The target is a thioesterase from Planctomycetia.

Target sequence: MGFEVQPGGVGEAHIELKCGSHLHNPMHRVHGGAIAALADAAMGIAFGRTLLDDEDFSTIEMKVNFLRPVKDGVITAEAKVLERGLRIGFVECTIRNARGKRVATGSCTCTVISN

Starting minibinder sequence: GVSMEIRIERDPGTDRLVLTIDVFDEDDGSGRPELSASVRPPPAFLPAARRLVERARRAKTVRRARRAAFWIADALVQASVEPDGLARIERLAR

The predicted pose of the binder on its target:
Amino acid sequence: MGFEVQPGGVGEAHIELKCGSHLHNPMHRVHGGAIAALADAAMGIAFGRTLLDDEDFSTIEMKVNFLRPVKDGVITAEAKVLERGLRIGFVECTIRNARGKRVATGSCTCTVISN
Amino acid sequence: GVSMEIRIERDPGTDRLVLTIDVFDEDDGSGRPELSASVRPPPAFLPAARRLVERARRAKTVRRARRAAFWIADALVQASVEPDGLARIERLAR
């Protein structure tokens, strides 16, 4: 299992996760930790694509809303940086199943660290 | 305490480069993979990718190791769609 990262533009990210029993909770659904990890990865890549070579970042707040259970199949995270100031950024993410239905949303606040 | 390691390997069955974060319990030495990210860059990227991973192994937390692994995966993916991507990855790895 693993996240598959796709190429993309500045401030954007597209990551896929193939779901199966290895991610299931005891009720045979993908556990929320895996969905949250996907959102975090997508938002982190989107924000990272806005950084200059001497910049780093840290996520200071993240929220995930779980909207629909996931059993199997590919889920896809799409993240976009909505604001990128000198020191503070805000990123949103939507995760959809193969039928196009929103299974989760996420948002985070990031701080830029200059080296 | 807890320690971690970032690895990069070529999967011969799929020809993907797989970055894996292993987390170890320092008291009993047990370890498990925390997560992995896979990408499909040309095989010629592997030597430079290994140097990037070696430099990133200084991560001190699982969160920093995860971010380093995704940064490397992203750099490889972006370079794989560029005309001079190998040269770019080699410069990043120096």
């Amino acid at each position: 299992m693993g996240f598959e990262v796709q190429p993309g533009g500045v401030g954007e990210a597209h990551i896929e996760l193939k779901c199966g029993s290895h991610l299931h909770n005891p009720m045979h659904r993908v556990h929320g930790g895996a969905i949250a990890a996907l959102a975090d990865a997508a938002m982190g890549i989107a924000f990272g694509r806005t950084l200059l070579d001497d910049e780093d970042f840290s996520t200071i707040e993240m929220k995930v809303n779980f909207l629909r259970p996931v059993k199997d199949g590919v889920i896809t995270a799409e993240a976009k940086v909505l604001e990128r100031g000198l020191r503070i950024g805000f990123v949103e993410c939507t995760i959809r199943n193969a039928r196009g239905k929103r299974v989760a949303t996420g948002s985070c606040t990031c701080t830029v660290i200059s080296n | 305490g807890v320690s971690m390691e970032i690895r990069i390997e070529r999967d011969p069955g799929t020809d993907r480069l797989v970055l894996t974060i292993d987390v170890f319990d320092e008291d009993d030495g047990s370890g498990r993979p925390e997560l992995s990210a896979s990408v499909r860059p040309p095989p010629a990227f592997l030597p430079a990718a290994r140097r990037l991973v070696e430099r990133a192994r200084r991560a001190k937390t699982v969160r920093r190791a995860r971010r380093a692994a995704f940064w490397i995966a992203d750099a490889l993916v972006q370079a794989s769609v560029e005309p001079d991507g190998l040269a770019r990855i080699e410069r990043l790895a120096r």

All structures and binding effects here are computed rather than measured, and they may be mistaken.

## Positions 63 and 81

Predicted binding verdict for R63→Q and V81→W in the binder: greatly worsened. In the starting design, which is the first template, R63 only grazes target T59, while V81, on the binder's second helix, rests against target P7. The mutant has no reliably placed complex. Tryptophan may be too bulky beside the proline, but the mutations are not tested separately.

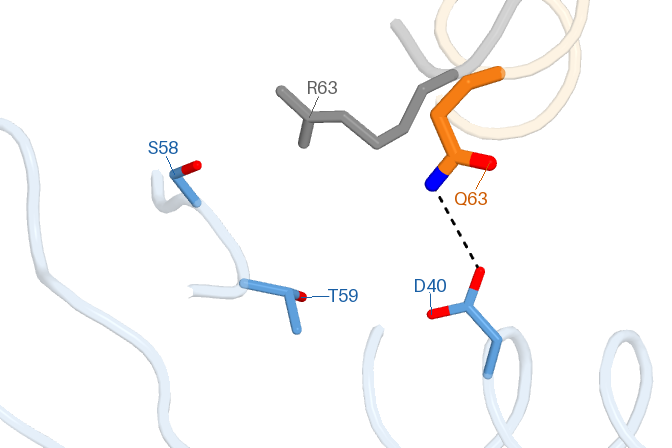
R63→Q near target D40, S58 and T59, with the old side chain gray, the new one orange and target residues blue. Only one of the repeated predictions is pictured each time, with dashes for its possible hydrogen bonds; the text follows the consensus of the predictions, so the two can differ.

## Positions 74 and 77

Assuming the binder acquires D74→E and V77→F, the complex is expected to be far less stable. On the second helix, D74 lies against target I45 and forms a salt bridge with target R49, while V77 meets target V5, Q6 and P7. No dependable pose emerges. Glutamate keeps the charge but lengthens its reach, and phenylalanine needs much more room, so either could spoil a close fit.

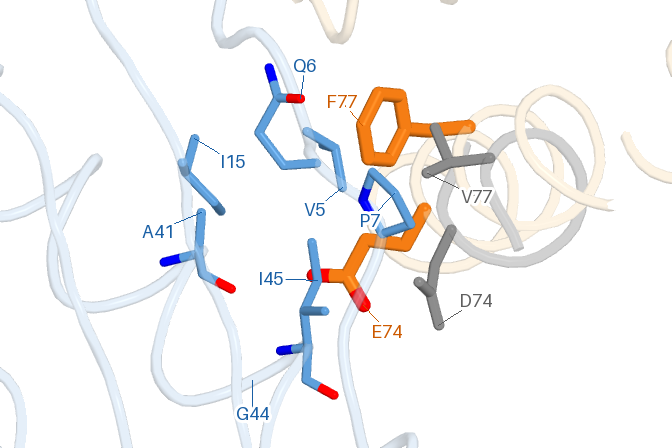
V77→F and D74→E overlaid on the template's pose, near target V5, Q6, P7, A41 and I45.

## Positions 36 and 74

The model suggests that S36→Y with D74→E leaves affinity much lower than before. S36, in the binder's third strand, hydrogen-bonds to the backbone of target M1 and F3, pairing with the target's first strand. The mutant's placement is uncertain. Tyrosine might crowd this pairing, though a displaced carboxylate at 74 could equally be responsible.

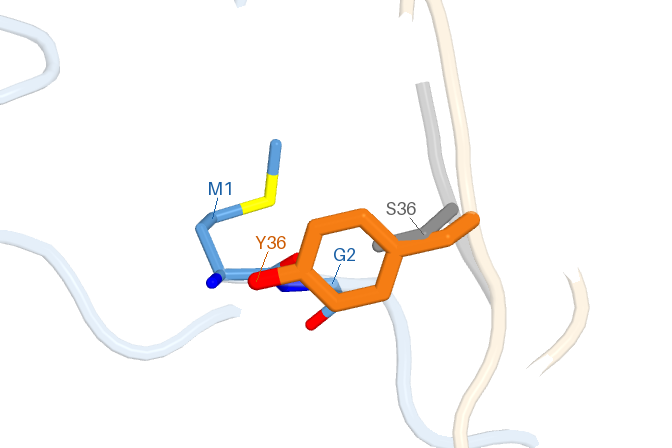
S36→Y overlaid on the template's pose, beside target M1 and G2.

## Positions 74 and 82

Per the model, binding after D74→M and E82→D falls below that of the template. Binder loop position 82 makes no lasting contact with either side chain. Methionine cannot form the salt bridge to target R49, and the binder docks differently, with M74 against target G32, F66 and P69. The aspartate probably helps specify where the binder sits.

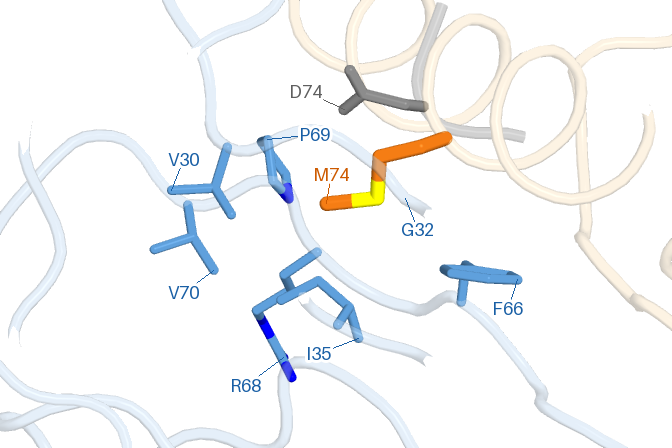
D74→M near target G32, F66 and P69, with the template overlaid on the mutant's pose.

## Positions 36, 40 and 77

Predicted binding verdict for S36→N, R40→D and V77→L in the binder: sharply worsened. The template's R40, along the strand from S36, forms a salt bridge with target E4. An aspartate there would face a like charge. Repulsion is plausible, but the strand pairing and the contact near target P7 may also suffer, and the mutant yields no trustworthy pose to distinguish these causes.

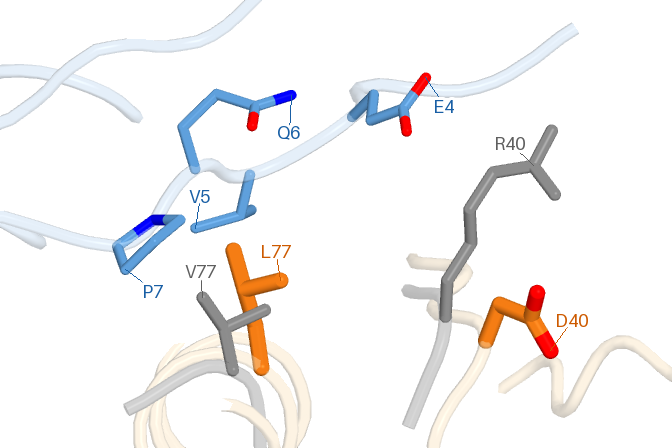
V77→L and R40→D overlaid on the template's pose, near target E4, V5, Q6 and P7.

## Positions 35 and 40

With L35→E and R40→I in the binder, the complex is expected to be much less stable. L35, also in the third strand, leans on target F3. Glutamate offers that ring a charge in place of a hydrocarbon surface, and isoleucine cannot pair with the charge of target E4. The binder finds no convincing placement, perhaps through both losses.

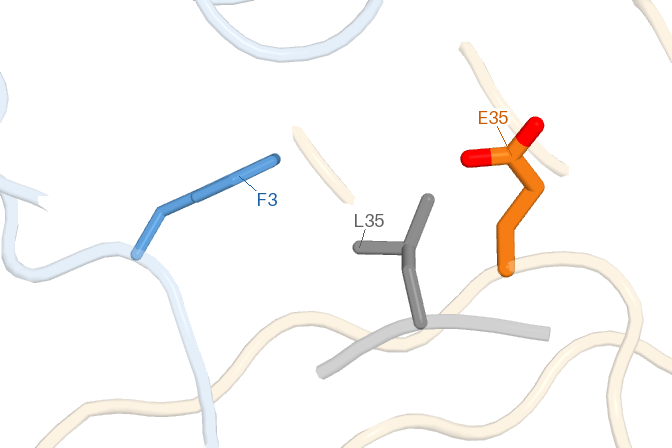
L35→E overlaid on the template's pose, beside target F3.

## Positions 51 and 59

The model suggests that R51→A with A59→R leaves affinity higher than before. Neither binder position, 51 in the first helix or 59 in a loop, holds a contact before or after. Elsewhere, binder R16 loses its salt bridge to target E4, S36 its hydrogen bond to target M1, and F70 its contact with target V5. The contacts do not explain the gain. This mutant becomes the template.

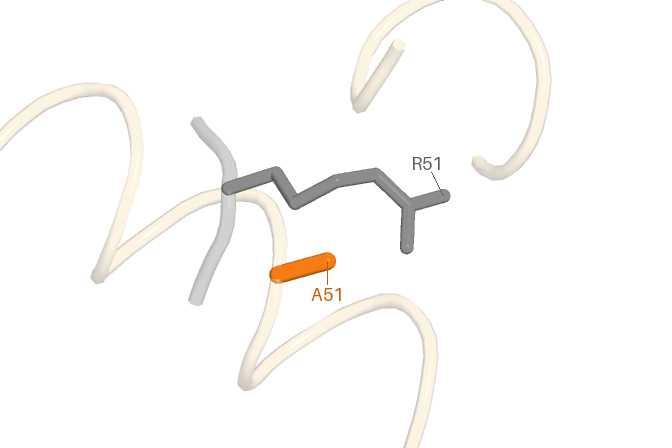
R51→A, with no target residue close enough to be drawn.

## Positions 70 and 81

Per the model, binding after F70→L and V81→E moves upward from the template. F70, on the second helix, covers a hydrophobic patch of target F3, A41 and I45, and leucine keeps A41 and I45. E81 lies against target P7 as valine did, presumably through its methylene groups, while binder V77 loses touch with target V5. No new contact accounts for the improvement, and neither mutation can take sole credit. Both pass into the template.

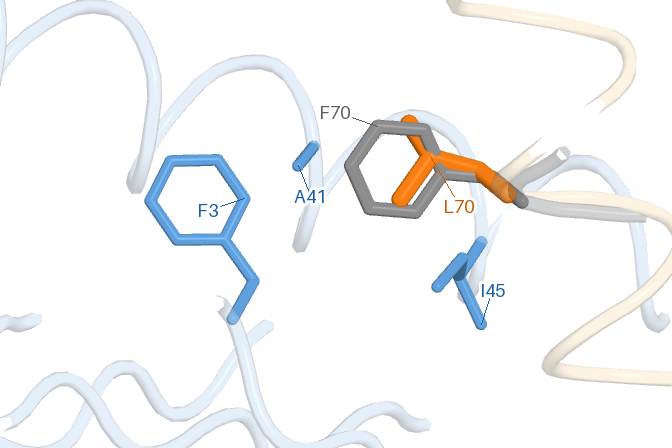
F70→L beside target F3, A41 and I45.

## Positions 35, 66 and 77

Predicted binding verdict for L35→K, R66→W and V77→M in the binder: greatly worsened. K35 keeps target F3 and adds M1. In the second helix, R66 only skimmed target A37, whereas W66 reaches target F3. M77 meets target Q6 and P7 as valine did, but neighbouring binder Q78 loses its hydrogen bond to the backbone of target G8. The larger side chains may displace the helix, so added contact need not mean a better fit.

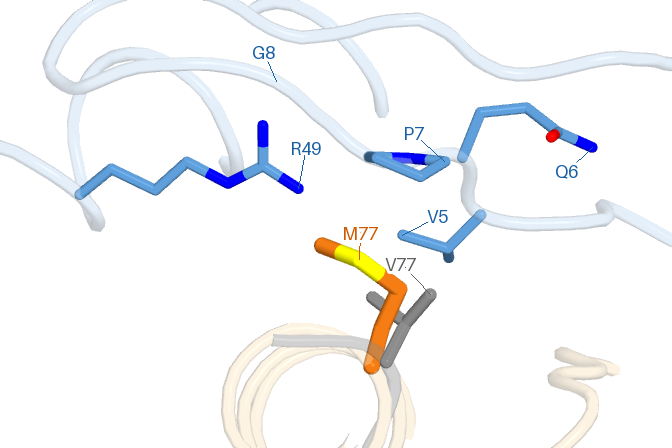
V77→M among target V5, Q6, P7, G8 and R49.

## Positions 36 and 70

Should the binder acquire S36→Q and L70→M, the modelled complex will be far less stable. Q36 keeps the backbone pairing with target F3 and extends it to M1. M70 retains target I45 and trades A41 for F3, and binder V77 regains target V5. These contacts give no clear reason for so large a decline, although both new side chains are more flexible and may cost more to hold in place.

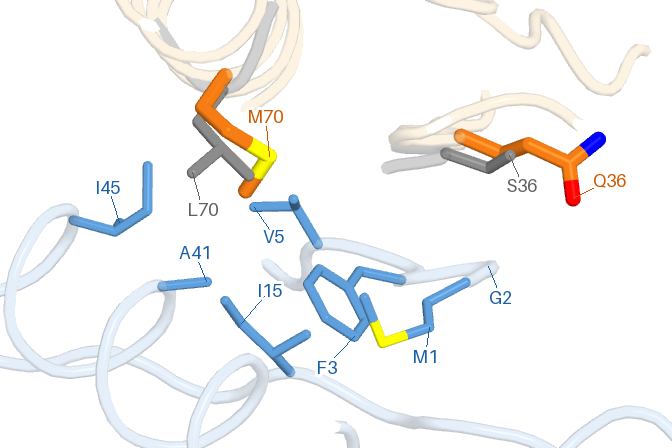
L70→M and S36→Q near target M1, F3, V5, A41 and I45.

## Positions 38 and 77

The model suggests that S38→H with V77→S leaves affinity far lower than before. Binder S38 pairs through its backbone with target F3 and V5 and lies against E4. Histidine preserves all this and adds target G2. Serine at 77, however, only brushes the Q6 and P7 that valine covered. Losing that nonpolar surface may be the cost, despite new contacts from binder A73 to target V5 and binder Q78 to target P7.

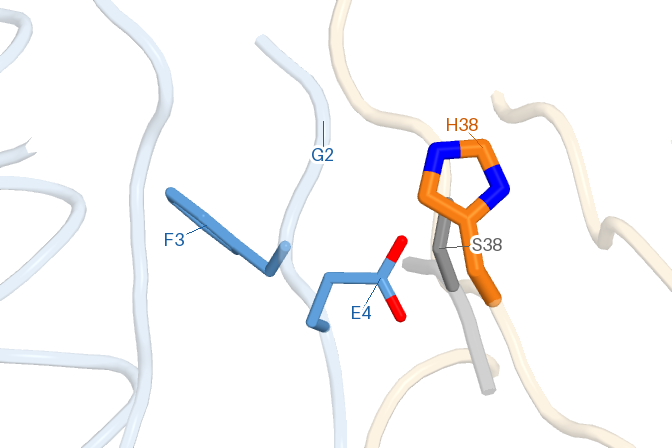
S38→H beside target G2, F3 and E4.

## Positions 38, 67 and 74

Per the model, binding after S38→G, R67→P and D74→F drops relative to the template. R67, on the second helix, forms a salt bridge with target D56 and both lies against F57 and hydrogen-bonds to its backbone. Proline, which also disrupts helices, keeps none of this. The binder relocates, with G38 pairing with target V64 and F66, and F74 settling among target residues including V30, I35 and F66. Removing the charged anchors at 67 and 74 probably releases the original pose.

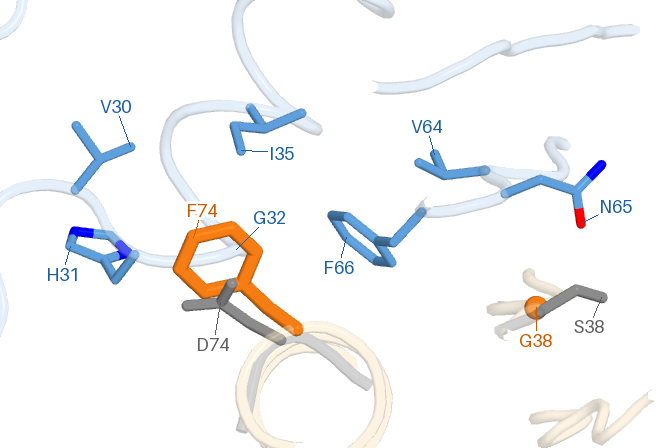
D74→F and S38→G near target V30, I35, V64 and F66, with the template overlaid on the mutant's pose.

## Positions 40 and 74

Predicted binding verdict for R40→N and D74→E in the binder: severely worsened. The salt bridges to target E4 and R49 disappear as the binder takes another pose, in which N40 grazes target L67 and E74 meets target G32 and F66. Glutamate again seems a poor substitute for aspartate, though it is never tested alone.

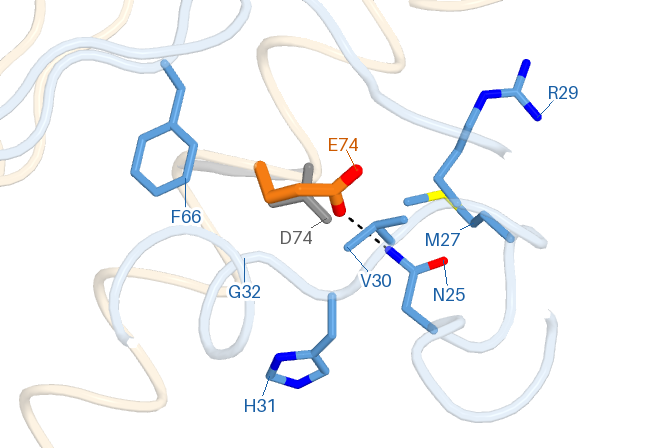
D74→E near target V30, H31, G32 and F66, with the template overlaid on the mutant's pose.

## Positions 70 and 77

Assuming the binder acquires L70→F and V77→A, the complex is expected to be less stable. The restored ring adds target F3 to A41 and I45, and binder A73 gains target V5. A77 keeps target P7 but no longer reaches Q6. The shortened side chain is the likelier liability, which would agree with the result for serine at 77.

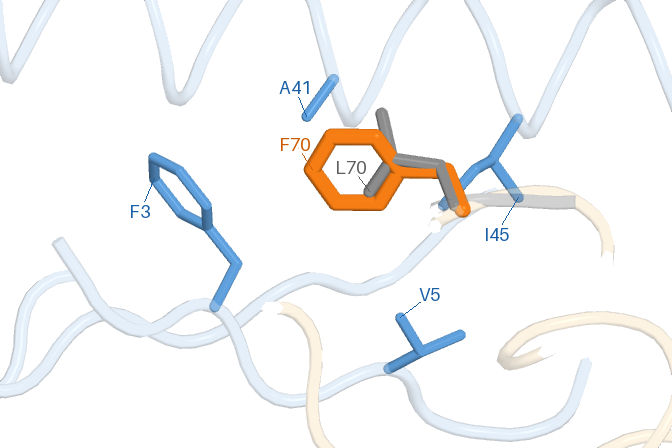
L70→F beside target F3, V5, A41 and I45.

## Positions 35, 74 and 81

The model suggests that L35→Q, D74→T and E81→D together leave affinity much lower than before. Q35 still meets target F3. T74 stays against target I45 and R49 but cannot form the salt bridge, and the shorter D81 hardly reaches target P7. Binder Q78 gains a hydrogen bond to R49, which apparently does not make up for the lost charge pair and thinner packing.

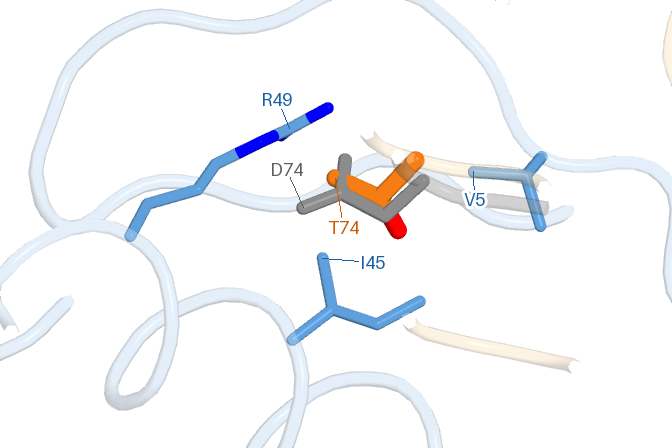
D74→T beside target V5, I45 and R49.

## Positions 34, 41 and 70

Per the model, binding after E34→L, P41→V and L70→F rises above that of the template. In the third strand, L34 just brushes target M1, where glutamate had no lasting contact, and position 41 remains free of the target. F70 now spans target F3 and V5 as well as A41 and I45, while binder L35 loses F3. Fuller coverage of this patch may help, but L70→F also appeared in a losing mutant, and the other mutations could act through the strand's shape. This mutant becomes the template.

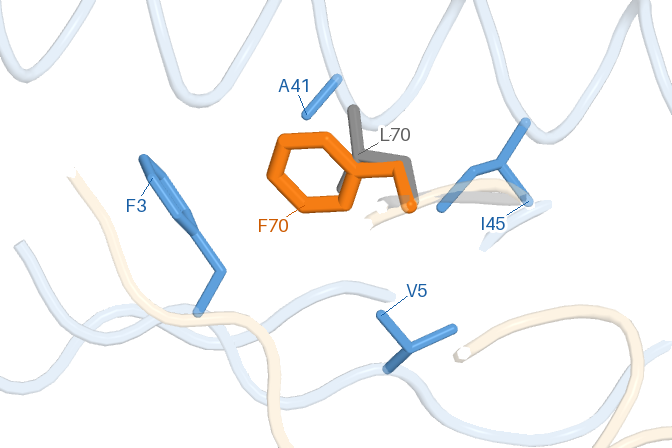
L70→F among target F3, V5, A41 and I45.

## Positions 34 and 38

Predicted binding verdict for L34→P and S38→A in the binder: essentially steady. P34 gives up the faint touch on target M1. A38 keeps the backbone pairing with target F3 and V5, still meets E4 and adds M1, so the serine hydroxyl seems dispensable. Binder L35 regains target F3, while S36 loses its backbone bond to target M1 and Q78 its contact with target R49. The template is retained.

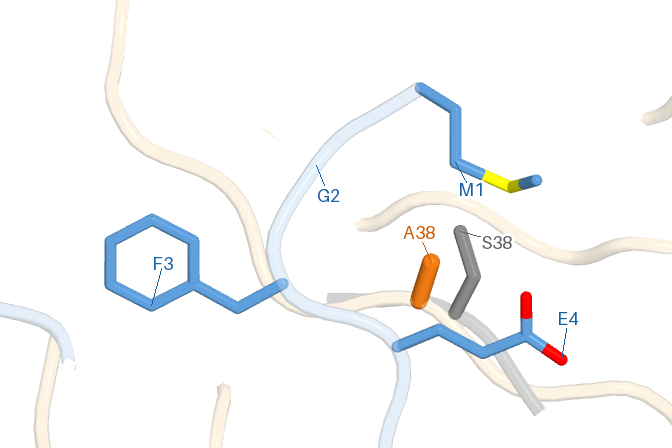
S38→A beside target M1, G2, F3 and E4.

## Positions 71 and 73

With W71→Y and A73→L, the complex is expected to be about as stable as before. Both lie in the binder's second helix. Position 71 stays clear of the target, and leucine loses alanine's slight touch on target V5. In the binder's strand, L35 and V39 gain target F3 and V5 respectively, and S38 trades its contact with target E4 for a hydrogen bond to the F3 backbone. These shifts appear to balance, and the template stands.

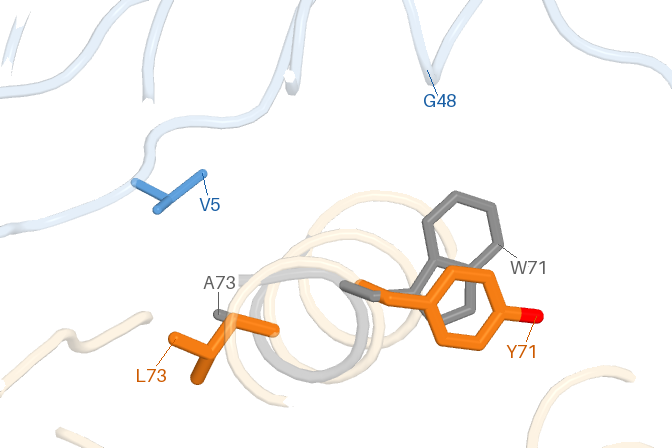
A73→L and W71→Y near target V5 and G48.

## What the predictions favor

The best design carries E34→L, P41→V, R51→A, A59→R and V81→E, with F70 restored. Its predicted binding is far better than that of the start, and its interface is modelled with confidence.

Final sequence: GVSMEIRIERDPGTDRLVLTIDVFDEDDGSGRPLLSASVRVPPAFLPAARALVERARRRKTVRRARRAAFWIADALVQASEEPDGLARIERLAR

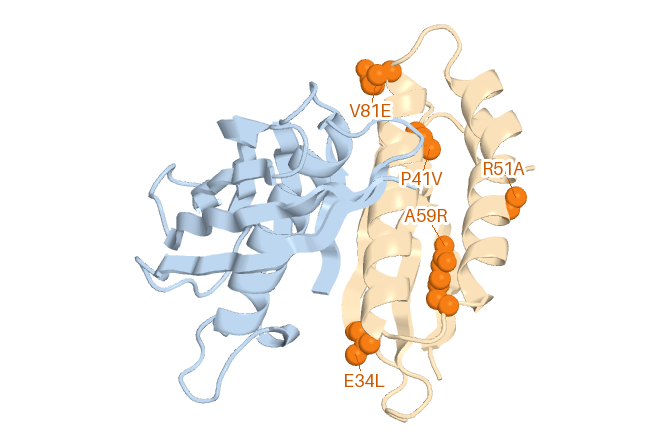
The whole final complex, with the target pale blue, the binder pale orange and side chains that differ from the start as orange spheres.

The predictions favor a binder that pairs a strand with the target's first strand and lays a helix alongside. Binder positions 36 and 38 bond through their backbones to target M1, F3 and V5. Small side chains seem to suit them: serine at 36, and serine or alanine at 38.

On the helix, position 70 needs a hydrophobic group for target A41 and I45. Leucine serves, and phenylalanine also covers F3 and V5. Position 77 favors valine against target Q6 and P7, since every mutant with a larger or smaller residue there fares worse. Beside it, Q78 hydrogen-bonds to the backbone of target G8, and glutamate or valine at 81 reaches target P7.

Complementary charges appear to fix the pose, with binder R40 facing target E4, binder R67 facing target D56 and F57, and binder D74 facing target R49. The predictions argue against removing these charges, lengthening D74 to glutamate, enlarging S36, resizing V77 or making L35 polar. Because every mutant combines mutations, these preferences are inferred from recurring patterns, and the advantage of the retained changes that make no contact remains unexplained.